Designing a minibinder for a winged helix-turn-helix regulator from Actinoplanes

The surface covered by the binder ran across the target's helices and out onto its strands and an adjoining loop. It offered exposed prolines and a phenylalanine for nonpolar packing, with arginines nearby for charge pairing. The target was a winged helix-turn-helix transcriptional regulator from Actinoplanes, possibly a single domain of it, and the binder had 93 residues.

Target sequence: MHDVRVVTEPPTRAIAAISGRWVLQILWVVLHSGGMRFTEIQRRIPGISPPMLSGRLRRLEEDGLLTRVQHAGAPPRVEYSPTPLAEQLRPLLDELGRWSRDHFDPPPGG

Starting binder: MSKEKLEKAVSKLSPEEQKLAKSILETMINTIGGPPEVQMEYLRKGYQVEEGEELEELSEEEKKSNYYFFEDFSDLLTEEEKKVLIKIIKLLA

Predicted structure:
């Protein structure tokens, strides 16, 4: 049975989860890796400060899109990995990438 | 903040505390990266937010981000290391 209300209403919760500054860039970077350390993520997102990245990673973890894994040791090692929920977003991000390339980066020759 | 200012603050610690400071800096480089003097300045701001200090130059979003940065890093440390981190921060003030 189709829910007509779903077709006509924006998916506000999903939009809120992915619309913060740098949120989609972080998801993009982490989804194309098996696990990434903080500094590795930061290097792939020019302009993000360490506090801002920390806040975004915390929010993504709270939203169930990333998991933070601490490996015991001296010094400890911390990695961020996508959750199964975040993996479900990969096809959507792939479509966004294709749309963005077609729209903003058209082939030269004009 | 300069590398020299951070080194001077660490040099004021006891020998036992200096060993803990070295461990803190190794954890810092291995987790959030360096340079240590840059990261320490962000950690200092996060601690100031945690203590309820007014940081007029920071927006509310920036204050929250610095607070989380400090908390997430300090949670990687032992209790003794946390005390030394805070002591270093106070020496930098």
């Amino acid at each position: 049975m189709h829910d007509v209300r779903v077709v006509t209403e924006p998916p506000t919760r999903a939009i809120a989860a992915i619309s913060g500054r740098w949120v989609l860039q972080i998801l993009w970077v982490v989804l194309h890796s098996g696990g990434m350390r903080f500094t590795e993520i930061q290097r792939r997102i020019p302009g993000i400060s360490p506090p801002m990245l920390s806040g975004r990673l915390r929010r993504l973890e709270e939203d169930g899109l990333l998991t933070r894994v601490q490996h015991a040791g001296a010094p400890p090692r911390v990695e961020y990995s996508p959750t199964p929920l975040a993996e479900q977003l990969r096809p959507l991000l792939d479509e966004l990438g294709r749309w963005s390339r077609d729209h903003f980066d058209p082939p030269p020759g004009g | 903040m300069s590398k020299e200012k951070l080194e001077k603050a660490v040099s004021k610690l006891s020998p036992e505390e200096q060993k803990l400071a070295k461990s803190i800096l190794e954890t810092m480089i291995n987790t959030i990266g360096g340079p240590p003097e840059v990261q320490m300045e962000y950690l200092r701001k996060g601690y100031q937010v945690e203590e309820g200090e007014e940081l007029e130059e920071l927006s509310e979003e920036e204050k929250k981000s610095n607070y989380y940065f400090f908390e997430d890093f300090s949670d990687l440390l032992t209790e003794e290391e946390k005390k030394v981190l805070i002591k270093i921060i106070k020496l930098l003030a």

All structures here were predicted, and every outcome reflects a computed assessment of the interface rather than an experiment.

At the start, the binder's second helix lay against target F38, P75 and P76, and its third reached target P50. Its long fourth helix ran from target P51 and M52, past R58, to Q70 and V78 on the strands. Each round changed the baseline, meaning the best binder so far.

Round 1 combined E26D, N30Q and Y68S, and underperformed the starting design in silico. In the second helix, position 26 still only grazed target P75, while Q30 stayed against that proline but lacked the asparagine's hydrogen bond to the target P76 backbone. In the fourth helix, serine gave up the tyrosine's packing on target R58. Either loss could have outweighed a new contact between binder T27 and target P75.

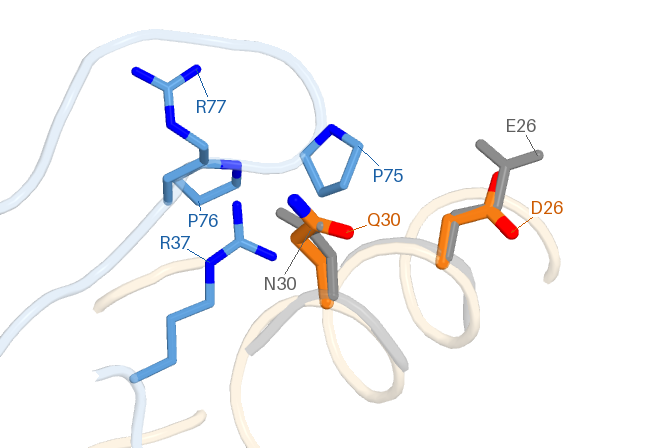
N30Q and E26D near target R37, P75, P76 and R77, with old side chains gray, new ones orange and target residues blue. Throughout, dashed lines are the polar contacts of just the one model drawn; some don't hold up in repeat predictions, and the text doesn't count them.

Round 2 made K64E in the fourth helix, which outperformed the baseline in silico and was kept. Neither side chain made a lasting contact with the target, so the contacts did not explain the gain. The charge reversal may have suited an arginine-rich surface from a distance.

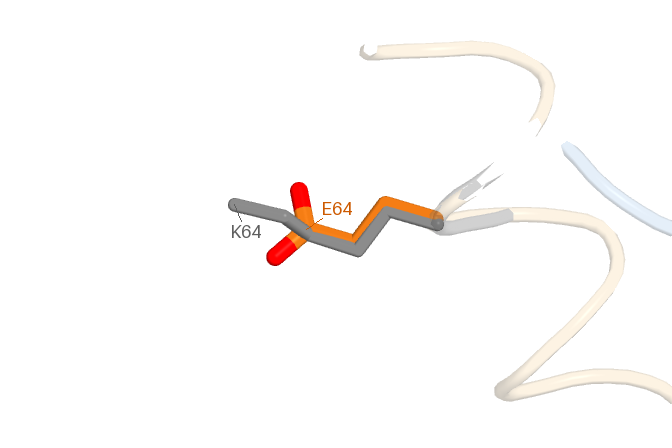
K64E, with no target residue close enough to be drawn.

In round 3, N30D, I32H and D72N together underperformed in silico. Positions 30 and 32 still lay against target P75 and F38, respectively. D72, in the fourth helix, had formed a salt bridge to target R58 and a hydrogen bond to S54, and neutral asparagine kept neither. That seemed the likeliest cost, although neighboring contacts also shifted.

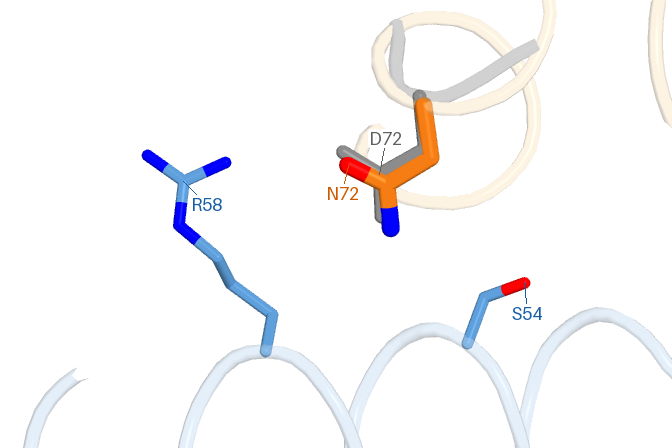
D72N beside target S54 and R58.

Round 4 paired I32H with S65N, and the pair outperformed the baseline in silico, so both were carried forward. Histidine took over the isoleucine's packing on target F38. In the fourth helix, N65 extended the serine's contact with target P51 to include M52. Binder L76 also reached target P76, while binder Q39 and E61 eased off target P50 and M52. Broader coverage by N65 may have helped, but neither change was tested alone.

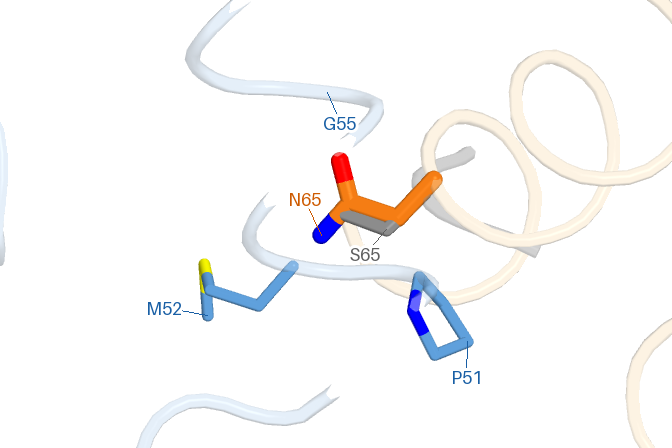
S65N beside target P51, M52 and G55.

N30L and F69N, in round 5, underperformed by a wide margin in silico. The binder could no longer be placed reliably on the target. N30 had rested on target P75, and F69, in the fourth helix, had covered P50, P51 and S54. Aromatic rings stack well against prolines, so losing that ring was the more plausible cause.

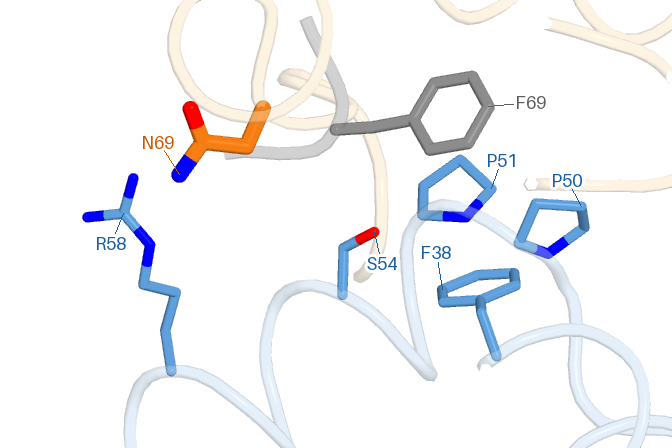
F69N, laid onto the earlier design's pose, with target F38, P50, P51, S54 and R58.

Round 6 tried D75E, which matched the baseline in silico and was not kept. The aspartate, in the fourth helix, had no persistent partner, whereas the longer glutamate formed a salt bridge with target R68. Exposed ion pairs compete with water, which may be why this one added nothing evident.

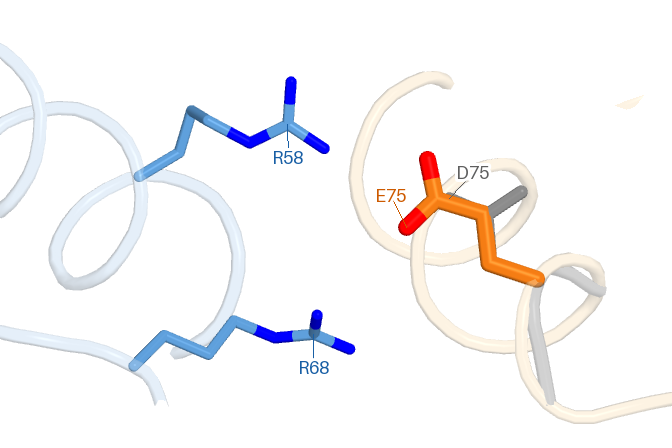
D75E near target R58 and R68.

Q39R, alone in round 7, underperformed in silico. Glutamine in the third helix had only brushed target P50, while arginine packed against it and hydrogen-bonded to target Q42. The added contacts did not account for the poorer result.

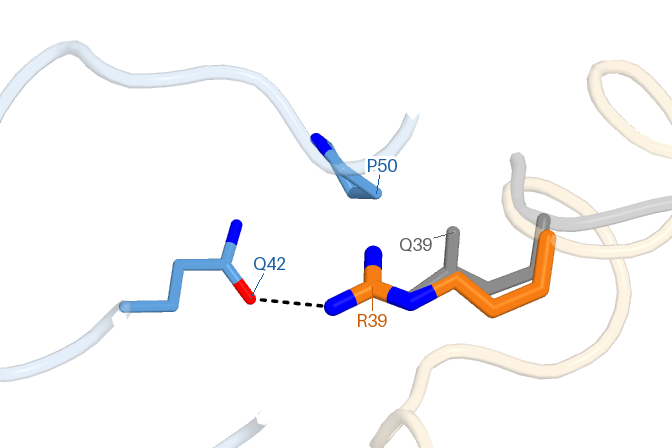
Q39R beside target Q42 and P50.

Round 8 brought T27V, H32F and N65W, and the variant badly underperformed in silico. Its position on the target became uncertain. T27, in the second helix, had lain against target P75 and P76, H32 against F38, and N65 against P51 and M52. Tryptophan may have been too bulky at 65, though the other changes could have contributed.

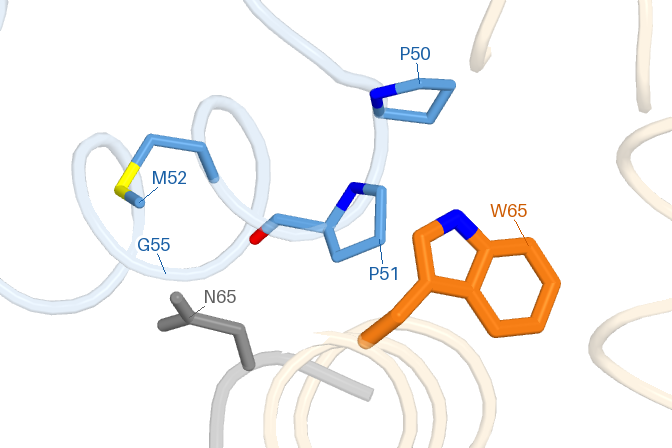
N65W with target P50, P51, M52 and G55.

With Y68F in round 9, the design performed on a par with the baseline in silico, and tyrosine stayed. Both rings packed against target R58, suggesting that the hydroxyl mattered little in this baseline.

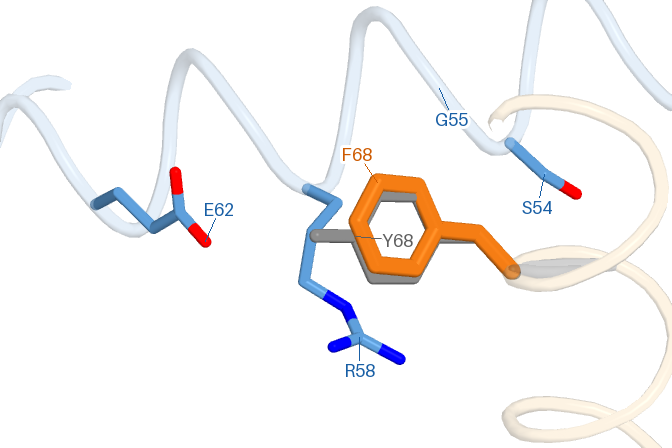
Y68F among target S54, G55, R58 and E62.

Round 10 combined N65Q and L76A, which underperformed heavily in silico. No dependable arrangement of the complex emerged. Glutamine lengthened the side chain facing target P51 and M52, while alanine removed most of the leucine that had bridged target Q70, P76 and V78. Either could have unseated the fourth helix.

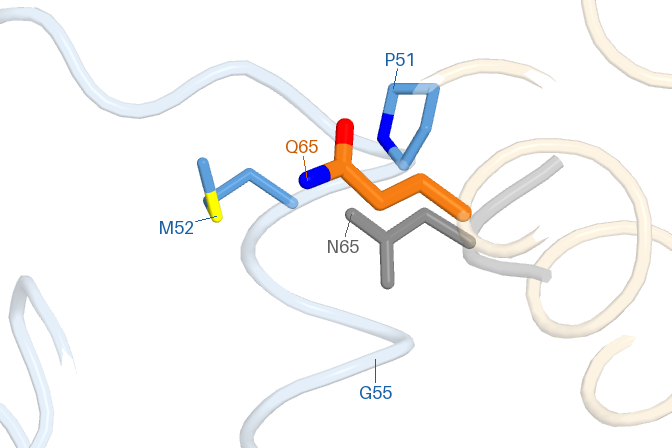
N65Q beside target P51, M52 and G55.

In round 11, K22R, H32V and L76I underperformed the baseline in silico. Position 22, in the second helix, remained without a stable target contact. V32 still met target F38, and I76 kept the leucine's partners. Binder E26 even gained packing on target P75, and N30 hydrogen-bonded to the target P76 backbone. The contacts left the decline unexplained, though both valine and isoleucine favor helices only weakly.

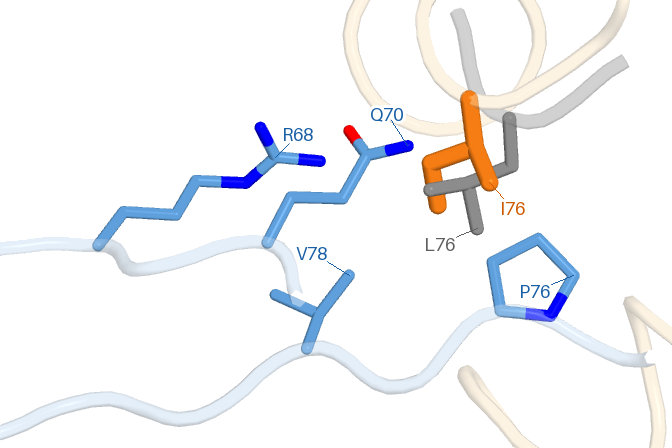
L76I among target R68, Q70, P76 and V78.

Round 12 introduced N66K and D75P, and underperformed severely in silico. The prediction found no convincing placement for the binder. N66 had packed on target P51, and lysine brought positive charge toward an already basic surface. D75 had no regular target partner, but proline there could have distorted the fourth helix just before L76.

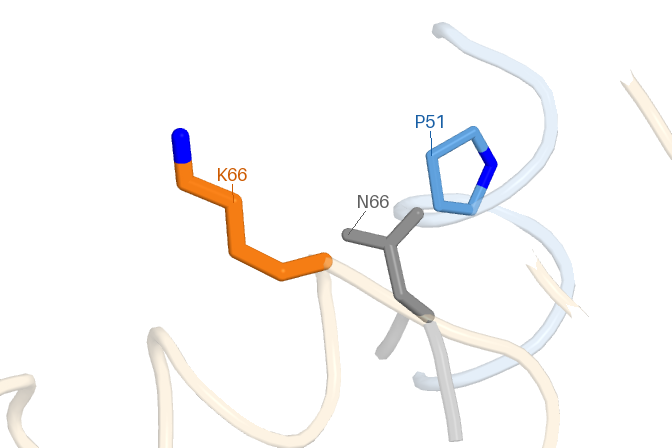
N66K beside target P51.

Y42N and L76R, in round 13, greatly underperformed in silico. Y42, in the third helix, had covered target P50 and P51, whereas asparagine reached only P51. R76 kept the contact with target V78 but lost Q70 and P76, and brought its charge close to target R68. Binder D72 also switched its salt bridge from target R58 to R68. Lost packing and charge repulsion probably both contributed.

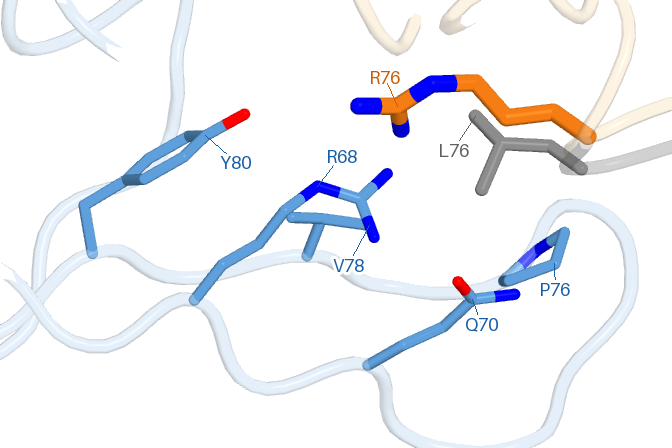
L76R among target R68, Q70, P76, V78 and Y80.

Round 14 combined N30A, Q39R and N66Y, which outperformed the baseline in silico and became the new one. Alanine preserved the contact with target P75, R39 only skimmed target Q42 and P50, and Y66 replaced asparagine against target P51. Another ring on that proline was an appealing explanation, as was alanine's preference for helices. Q39R had underperformed alone, so it may simply have been carried along.

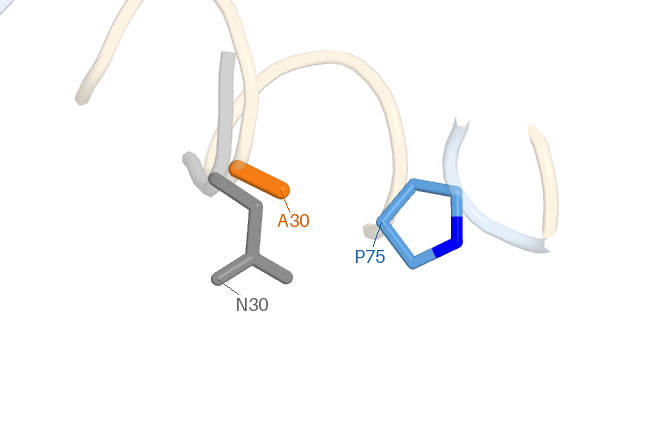
N30A beside target P75.

Round 15 tested F69D alone, and it underperformed drastically in silico. With the ring over target P50, P51 and S54 replaced by a small charged group, the model lost any reliable docking. This isolated change pointed to F69 as an anchor and supported the reading of round 5.

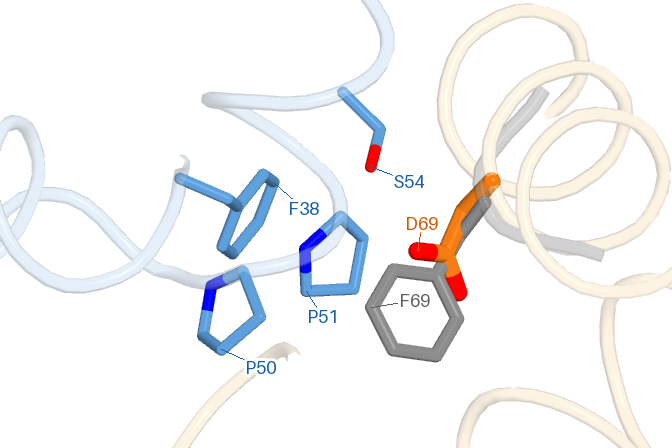
F69D, laid onto the earlier design's pose, with target F38, P50, P51 and S54.

In round 16, H32Y, N65W and F69S underperformed by a long way in silico. The complex was again left undefined. The changes enlarged the side chains facing target F38 and M52 and removed the ring over P50 and P51. Losing F69 might have sufficed, so little could be concluded about the other changes.

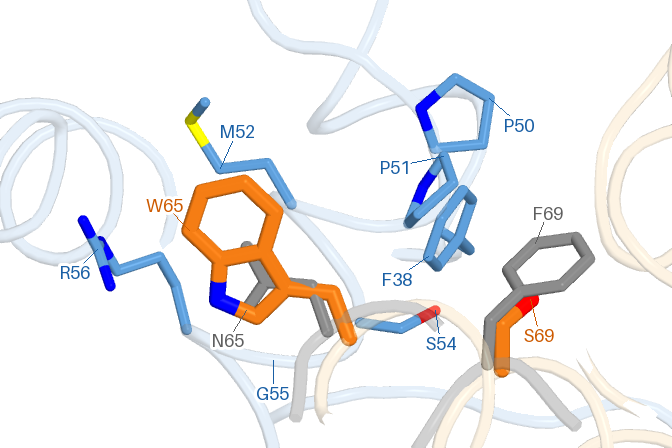
N65W and F69S with target F38, P50, P51, M52, S54, G55 and R56.

The best design was the one from round 14, carrying N30A, I32H, Q39R, K64E, S65N and N66Y. It far outperformed the start in silico, and its interface was predicted with confidence.

Final binder: MSKEKLEKAVSKLSPEEQKLAKSILETMIATHGGPPEVRMEYLRKGYQVEEGEELEELSEEEKENYYYFFEDFSDLLTEEEKKVLIKIIKLLA

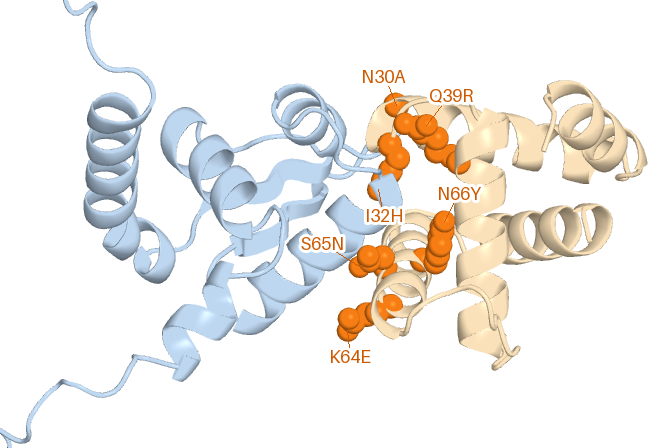
The final complex, with the target pale blue, the binder pale orange and side chains that differ from the start shown as orange spheres.

The predictions favored aromatic cover for target P50 and P51, supplied by binder F69 and Y42, with Y66 joining on P51 and a compact N65 against P51 and M52. They favored acids at binder 61 and 72 to meet target R56 and R58, and a ring at 68 along R58. In the best design, binder L76 spanned target Q70, P76 and V78, the small T27 and A30 lay against the proline loop, and H32 met target F38. Away from direct contact, glutamate was preferred to lysine at binder 64.

The clearest thing to avoid was a small polar or charged residue at binder 69. On weaker evidence, from combined changes, the predictions also disfavored side chains larger than asparagine at 65, losing the ring at 42 or the charge at 72, proline at 75, and replacing the leucine at 76, especially with alanine or arginine.